A minibinder for a bacterial XRE family transcriptional regulator

The target is an XRE family transcriptional regulator from bacteria, possibly a single domain of it.

Target sequence: MPTSKRPASDARKVFGIRLREARWERDLTLEDVAEKADMNWSYIAQVERGERNVSIDNLAALADAVDMALPDLLQPLPAGTDDQKTQAVSKKKKQTNG

Starting binder sequence: PSEEERKERWRRFKEKYKERMREARENGNKKEIRYIHEISDILHEASAPQREKLLEIVERNEDPEEILKLIEKELQ

Modelled complex:
């Protein structure tokens, strides 16, 4: 596996956000997508957070697993959407209710 | 708890949260839909020991927004 130490690119963030949105819209768990894509669910979670350098073959497999065309998962996000910054454990923006 | 009891507890959570999601969508409750997804993702990512602690929180509370708050506090 090549180094995953590089900072997340805009493409990683865009794909991760859109993948998660597509998965949630279909009420799929990480395990559901993992089974369909023949991947580890922990890897998919990292992809959704923009933390992985994902091969084009893996991008295609993930798109297929959520029944989306790969280009649709790479469409630029609307302005103001980039506040998710790898929210590894369910933070909303900068606010927690705890 | 035995391994069989942990598997059954996990299965019950998954079944219950599928039903909760279906109800939230029927009611058009977008905030609840999002909370349910966040809770489910957190529990799927958790290690086995941590998942047991989080399931106690899920089982003792009913409101997904409150559950998420308690889970986030536990993970701090």
């Amino acid at each position: 596996m090549p180094t995953s130490k590089r900072p997340a690119s805009d493409a990683r963030k865009v794909f991760g956000i859109r993948l998660r949105e597509a998965r949630w819209e279909r009420d799929l768990t990480l395990e559901d997508v993992a089974e369909k894509a023949d991947m580890n669910w922990s890897y998919i979670a990292q992809v959704e957070r923009g933390e992985r350098n994902v091969s084009i073959d893996n991008l295609a497999a993930l798109a297929d697993a959520v029944d989306m065309a790969l280009p649709d998962l790479l469409q630029p996000l609307p302005a103001g959407t980039d506040d998710q910054k790898t929210q590894a454990v369910s933070k909303k923006k900068k606010q927690t209710n705890g | 708890p035995s391994e069989e009891e942990r598997k059954e507890r996990w299965r019950r959570f998954k079944e219950k949260y599928k039903e909760r999601m279906r109800e939230a969508r029927e009611n058009g409750n977008k905030k609840e839909i999002r909370y349910i997804h966040e809770i489910s993702d957190i529990l799927h990512e958790a290690s086995a020991p941590q998942r047991e602690k989080l399931l106690e929180i899920v089982e003792r509370n009913e409101d997904p927004e409150e559950i998420l708050k308690l889970i986030e506090k536990e993970l701090q």

Nothing here is measured in a laboratory; every structure and outcome is a computed prediction.

The first mutant changes E to D at position 45, in the binder's second helix, and I'd call it a loser for predicted binding. E45 forms a salt bridge with the target's R49 and rests against its L30, W41 and A45. With aspartate, the binder can no longer be placed reliably. The charge is the same but the side chain is one carbon shorter, which suggests that reach matters. The starting design remains the current lead.

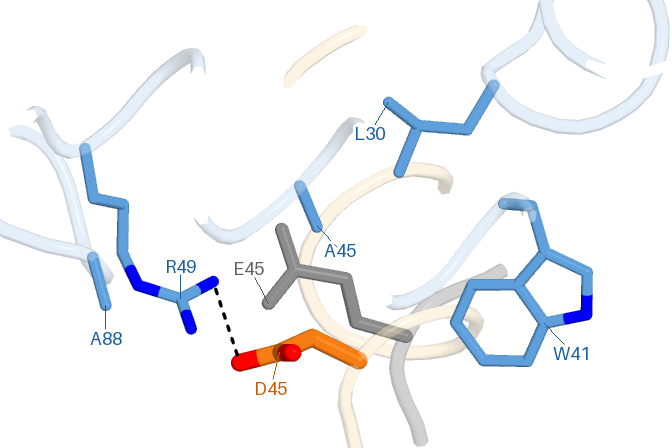
E to D at binder position 45, with the old side chain in gray, the new in orange, and target residues L30, W41, A45, R49 and A88 in blue. These views use one predicted model apiece and draw its polar contacts as dashes; the text follows the consensus of the predictions, so the two can differ.

With W to R at position 10, in the first helix, the current lead is expected to be roughly matched as a binder. W10 only grazes the target's E31, and arginine finds no lasting partner despite its complementary charge. Elsewhere, binder H44 trades the target's T29 for its W41, which binder E45 stops touching. The mutation is not kept.

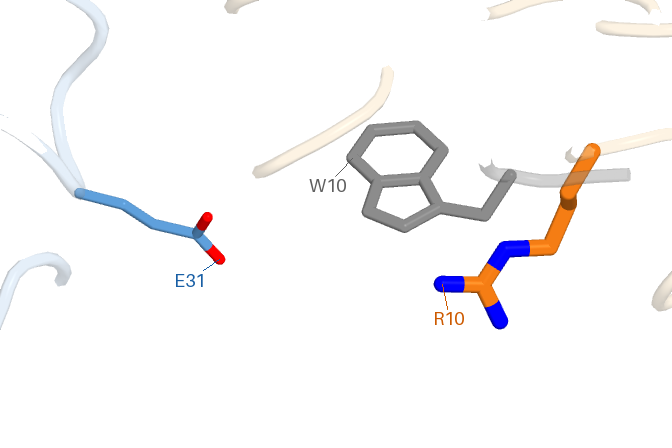
W to R at binder position 10, shown with the target's E31.

Against the current lead, L to E at position 68 likely loses on predicted binding. This fourth-helix leucine has no stable contact with the target, yet the mutant's binding mode is uncertain. Contacts do not explain the loss; a charge in place of a hydrophobic side chain may disturb the binder's own packing.

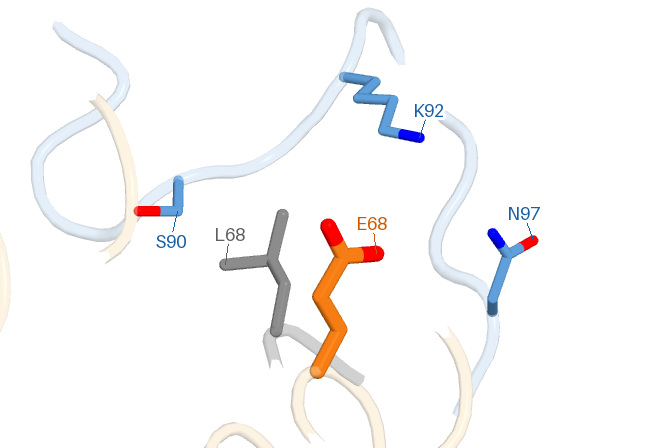
L to E at binder position 68, overlaid on the current lead's pose, with target residues S90, K92 and N97.

I'd call E to T at position 62 neutral for predicted binding. The position lies in a binder loop, where neither side chain holds on to the target. The binder settles somewhat differently, to no clear advantage, and E62 stays.

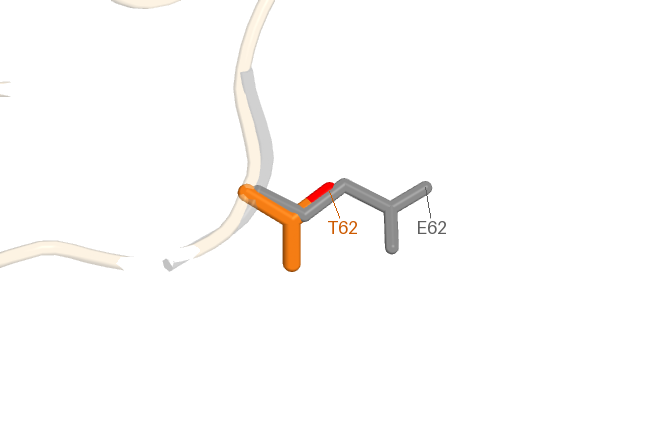
E to T at binder position 62, with the earlier binder overlaid on the mutant's pose and no target residue near enough to draw.

If M to Y at position 21 goes ahead, the current lead is predicted to remain the better binder. M21, in the first helix, lies against the target's D27, whereas the tyrosine mutant has no well-defined placement. A flexible methionine may fit a space that a rigid ring cannot.

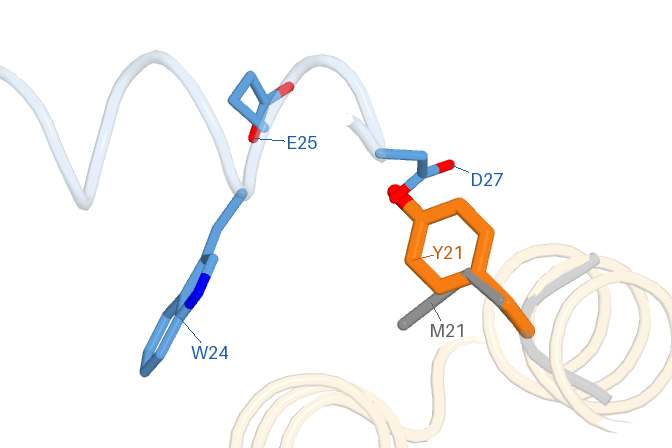
M to Y at binder position 21, overlaid on the current lead's pose, with target residues W24, E25 and D27.

Against the current lead, H to F at position 44 likely wins on predicted binding, and by a wide margin. H44, in the second helix, touches the target's T29 and E31. Phenylalanine keeps both contacts and adds the target's W41 as the binder repositions. A larger, less polar ring plausibly makes a better partner for that tryptophan. This mutant becomes the current lead.

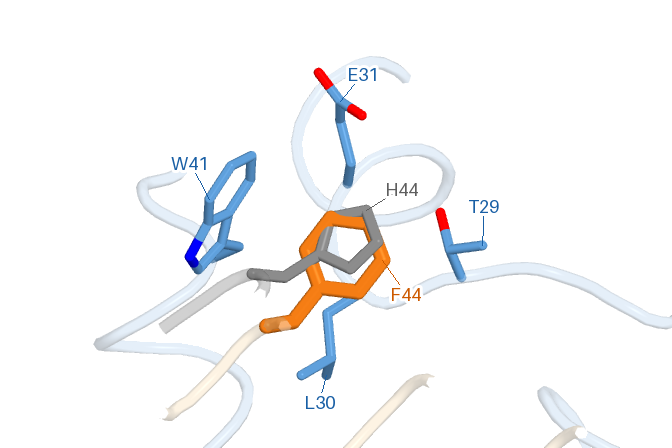
H to F at binder position 44, with target residues T29, L30, E31 and W41.

I'd call H to Q at position 37 a heavy loser for predicted binding. From the second helix, H37 presses against the target's W24 and D27, hydrogen bonding to D27 and to the backbone of W24. With glutamine, no dependable complex emerges. Glutamine can also form hydrogen bonds, so the shape of the imidazole ring and the fixed spacing of its nitrogens probably matter.

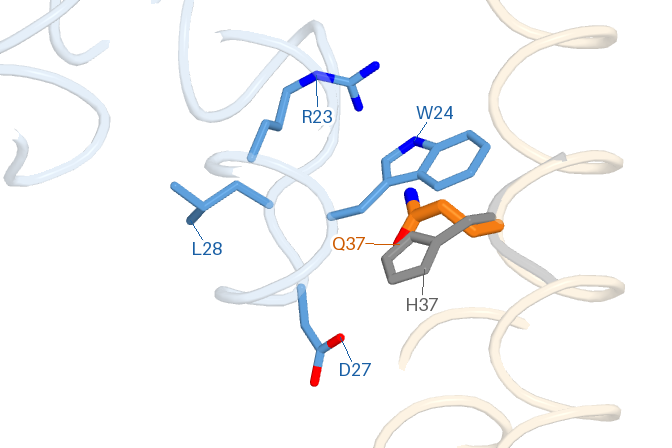
H to Q at binder position 37, overlaid on the current lead's pose, with target residues R23, W24, D27 and L28.

If I to Y at position 42 goes ahead, the current lead is expected to stay the better binder. I42, also in the second helix, makes a hydrophobic contact with V89 in the target's C-terminal stretch. Tyrosine gives this up and merely brushes the target's K91 in an altered pose. The bulkier, more polar side chain appears to fit less well.

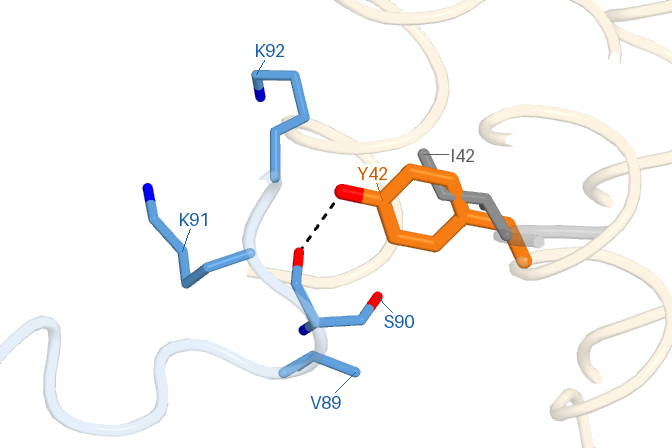
I to Y at binder position 42, with target residues V89, S90, K91 and K92.

Against the current lead, L to Y at position 75 likely loses badly on modelled binding. L75, at the end of the fourth helix, has no persistent target partner. Tyrosine skims the target's K92 and Q95, and the binder moves. Such faint contacts do not account for so large a loss.

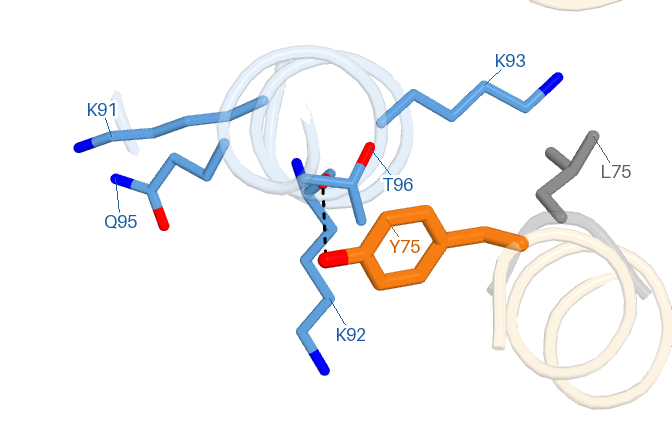
L to Y at binder position 75, with target residues K91, K92, K93, Q95 and T96.

I'd call F to P at position 44 a severe loser for predicted binding. F44 lies across the target's T29, E31 and W41, while the proline mutant cannot be positioned with any certainty. Proline removes the aromatic surface and lacks the backbone NH that a helix uses for hydrogen bonding, so it may also distort the second helix.

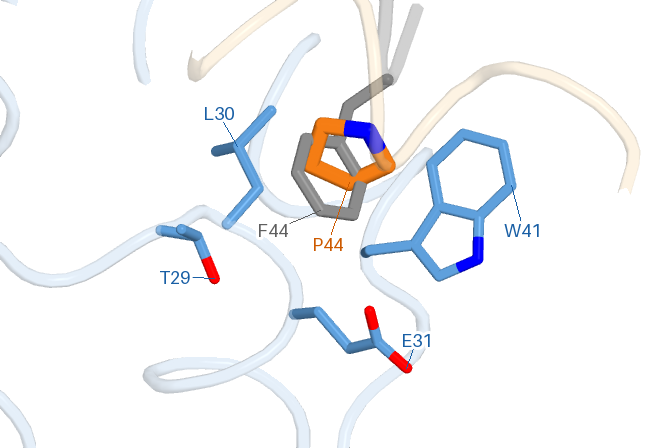
F to P at binder position 44, with target residues T29, L30, E31 and W41.

With W in place of F at position 44, the current lead is predicted to be the better binder. The binder shifts, and tryptophan retains the target's E31 but loses its T29 and W41. Being aromatic is apparently not enough; the fused rings may be too broad to sit where phenylalanine does.

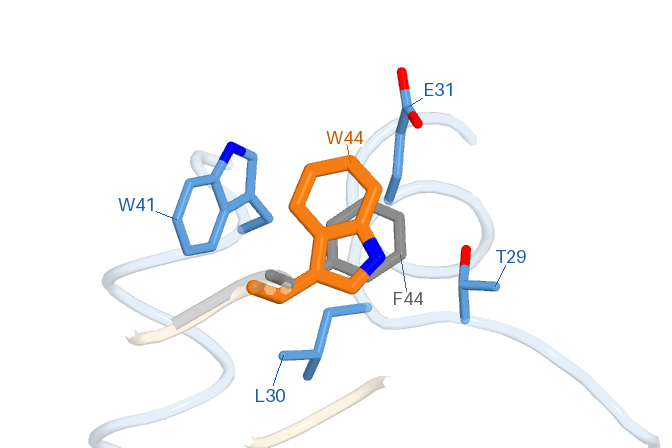
F to W at binder position 44, with target residues T29, L30, E31 and W41.

Against the current lead, E to N at position 45 likely loses heavily on computed binding. Here E45 touches the target's L30 and A45 and pairs with its R49, whereas asparagine leaves the binding mode unresolved. Being both shorter and uncharged, it cannot reproduce the salt bridge, a probable source of the loss.

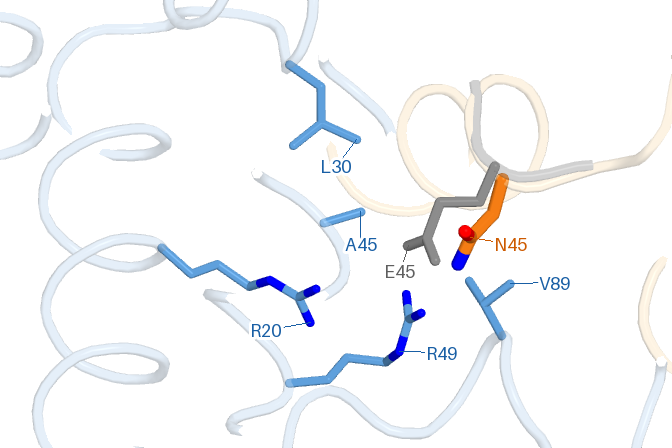
E to N at binder position 45, overlaid on the current lead's pose, with target residues R20, L30, A45, R49 and V89.

I'd call F to Y at position 44 a big winner for predicted binding. Tyrosine preserves the packing against the target's T29, E31 and W41, and adds a hydrogen bond to E31 and a backbone hydrogen bond with W41. The pose adjusts, and binder D41 now meets the target's L30. The likely advantage is a ring of the same size whose hydroxyl can donate to a carboxylate. This mutant becomes the current lead.

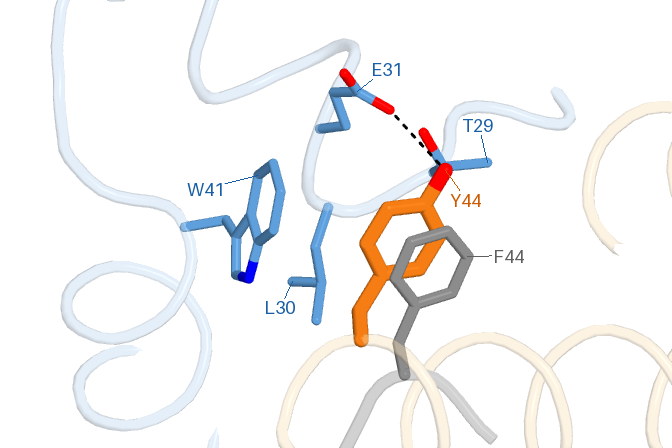
F to Y at binder position 44, with target residues T29, L30, E31 and W41.

If E to I at position 15 goes ahead, the current lead is predicted to be outperformed as a binder. Neither side chain at this first-helix position stays in touch with the target, so direct contacts offer no explanation. The pose does change, and the effect may be indirect, perhaps through removing a negative charge from a helix that faces acidic target residues. The new current lead carries both I15 and Y44.

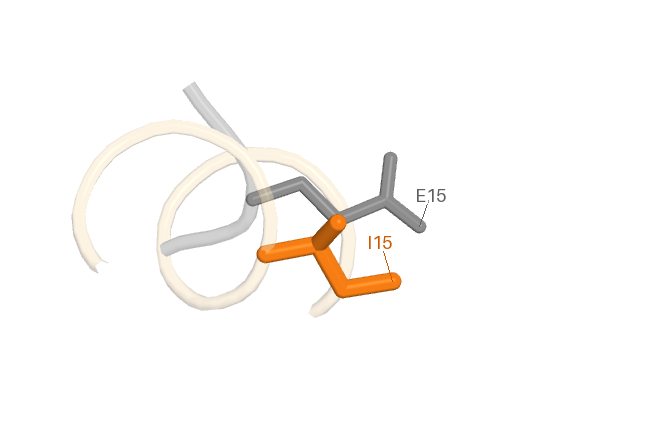
E to I at binder position 15, with no target residue near enough to draw.

Against the current lead, K to V at position 18 likely loses on predicted binding. K18 reaches from the first helix to form a salt bridge with the target's D32. Valine, short and uncharged, has no lasting contact. Binder Y17 comes to rest on the target's T29 in the rearranged complex, but this seems not to make up for the lost charge pair.

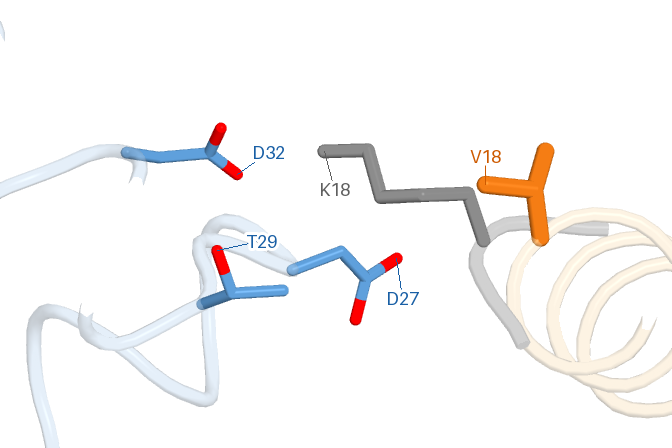
K to V at binder position 18, with target residues D27, T29 and D32.

I'd call D to L at position 41 a major loser for modelled binding. D41, in the second helix, forms a salt bridge with the target's R23, hydrogen bonds to its W24 and touches its L30. Leucine has a similar branched shape but can make neither polar interaction, and the mutant finds no convincing fit. Those bonds appear to outweigh any repulsion between aspartate and the target's nearby E48.

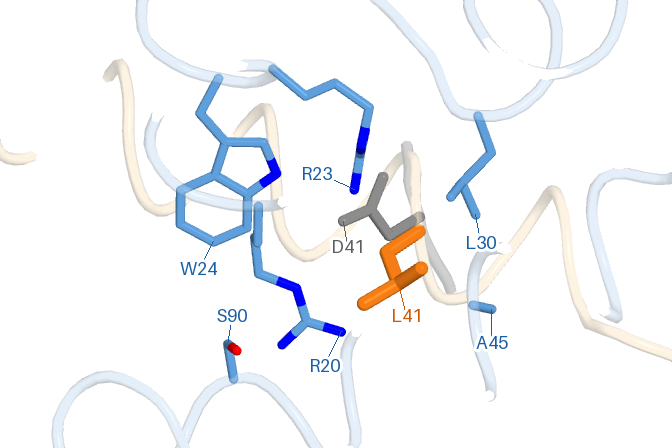
D to L at binder position 41, overlaid on the current lead's pose, with target residues including R20, R23, W24 and L30.

If E to K at position 45 goes ahead, the current lead is expected to be by far the better binder. E45 sits against the target's A45 and pairs with its R49; with lysine, the arrangement of the complex is uncertain. Reversing the charge presumably turns attraction to that arginine into repulsion.

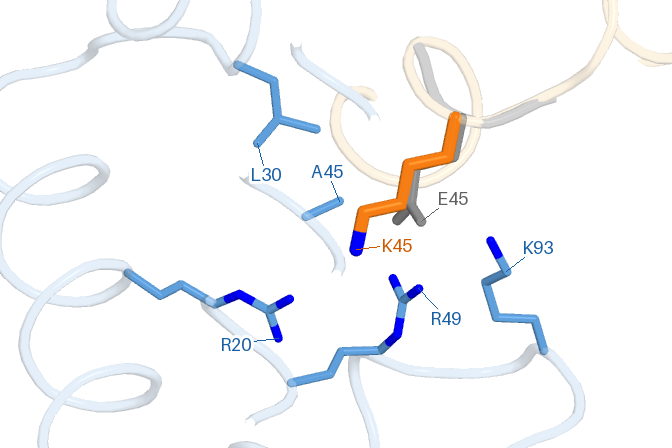
E to K at binder position 45, overlaid on the current lead's pose, with target residues R20, L30, A45, R49 and K93.

The best design overall carries E to I at position 15 and H to Y at position 44, the latter reached by way of phenylalanine. It is predicted to bind far better than the starting design, and its interface is modelled with confidence.

Final binder sequence: PSEEERKERWRRFKIKYKERMREARENGNKKEIRYIHEISDILYEASAPQREKLLEIVERNEDPEEILKLIEKELQ

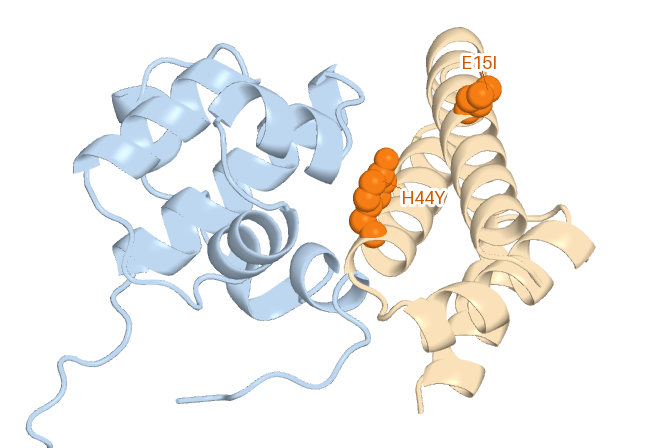
The whole final complex, with the target in pale blue, the binder in pale orange and the side chains that differ from the start as orange spheres.

For this target, the predictions favor an interface carried mainly by positions 37, 41, 44 and 45 of the binder's second helix. Position 44 does best with a single six-membered aromatic ring against the target's T29, E31 and W41, above all tyrosine with its added hydrogen bonding. Histidine is preferred at 37 for the target's W24 and D27, aspartate at 41 for its R23 and W24, and glutamate at 45 for its R49, where both length and charge seem to count.

The first helix complements the target's acidic residues: binder K14 pairs with target E31, binder K18 with target D32, and binder R25 with target E25 and D27, although only K18 is probed by a mutation. The predictions also favor methionine at 21, against the target's D27 and T29, and isoleucine at 15, for reasons the contacts leave open.

They disfavor proline or tryptophan at 44, glutamine at 37, a shortened, neutral or positive side chain at 45, and hydrophobic replacements for the salt bridges at 18 and 41. They likewise disfavor tyrosine at 21, 42 or 75 and glutamate at 68, a reminder that even leucines with no lasting target contact are not always free to change.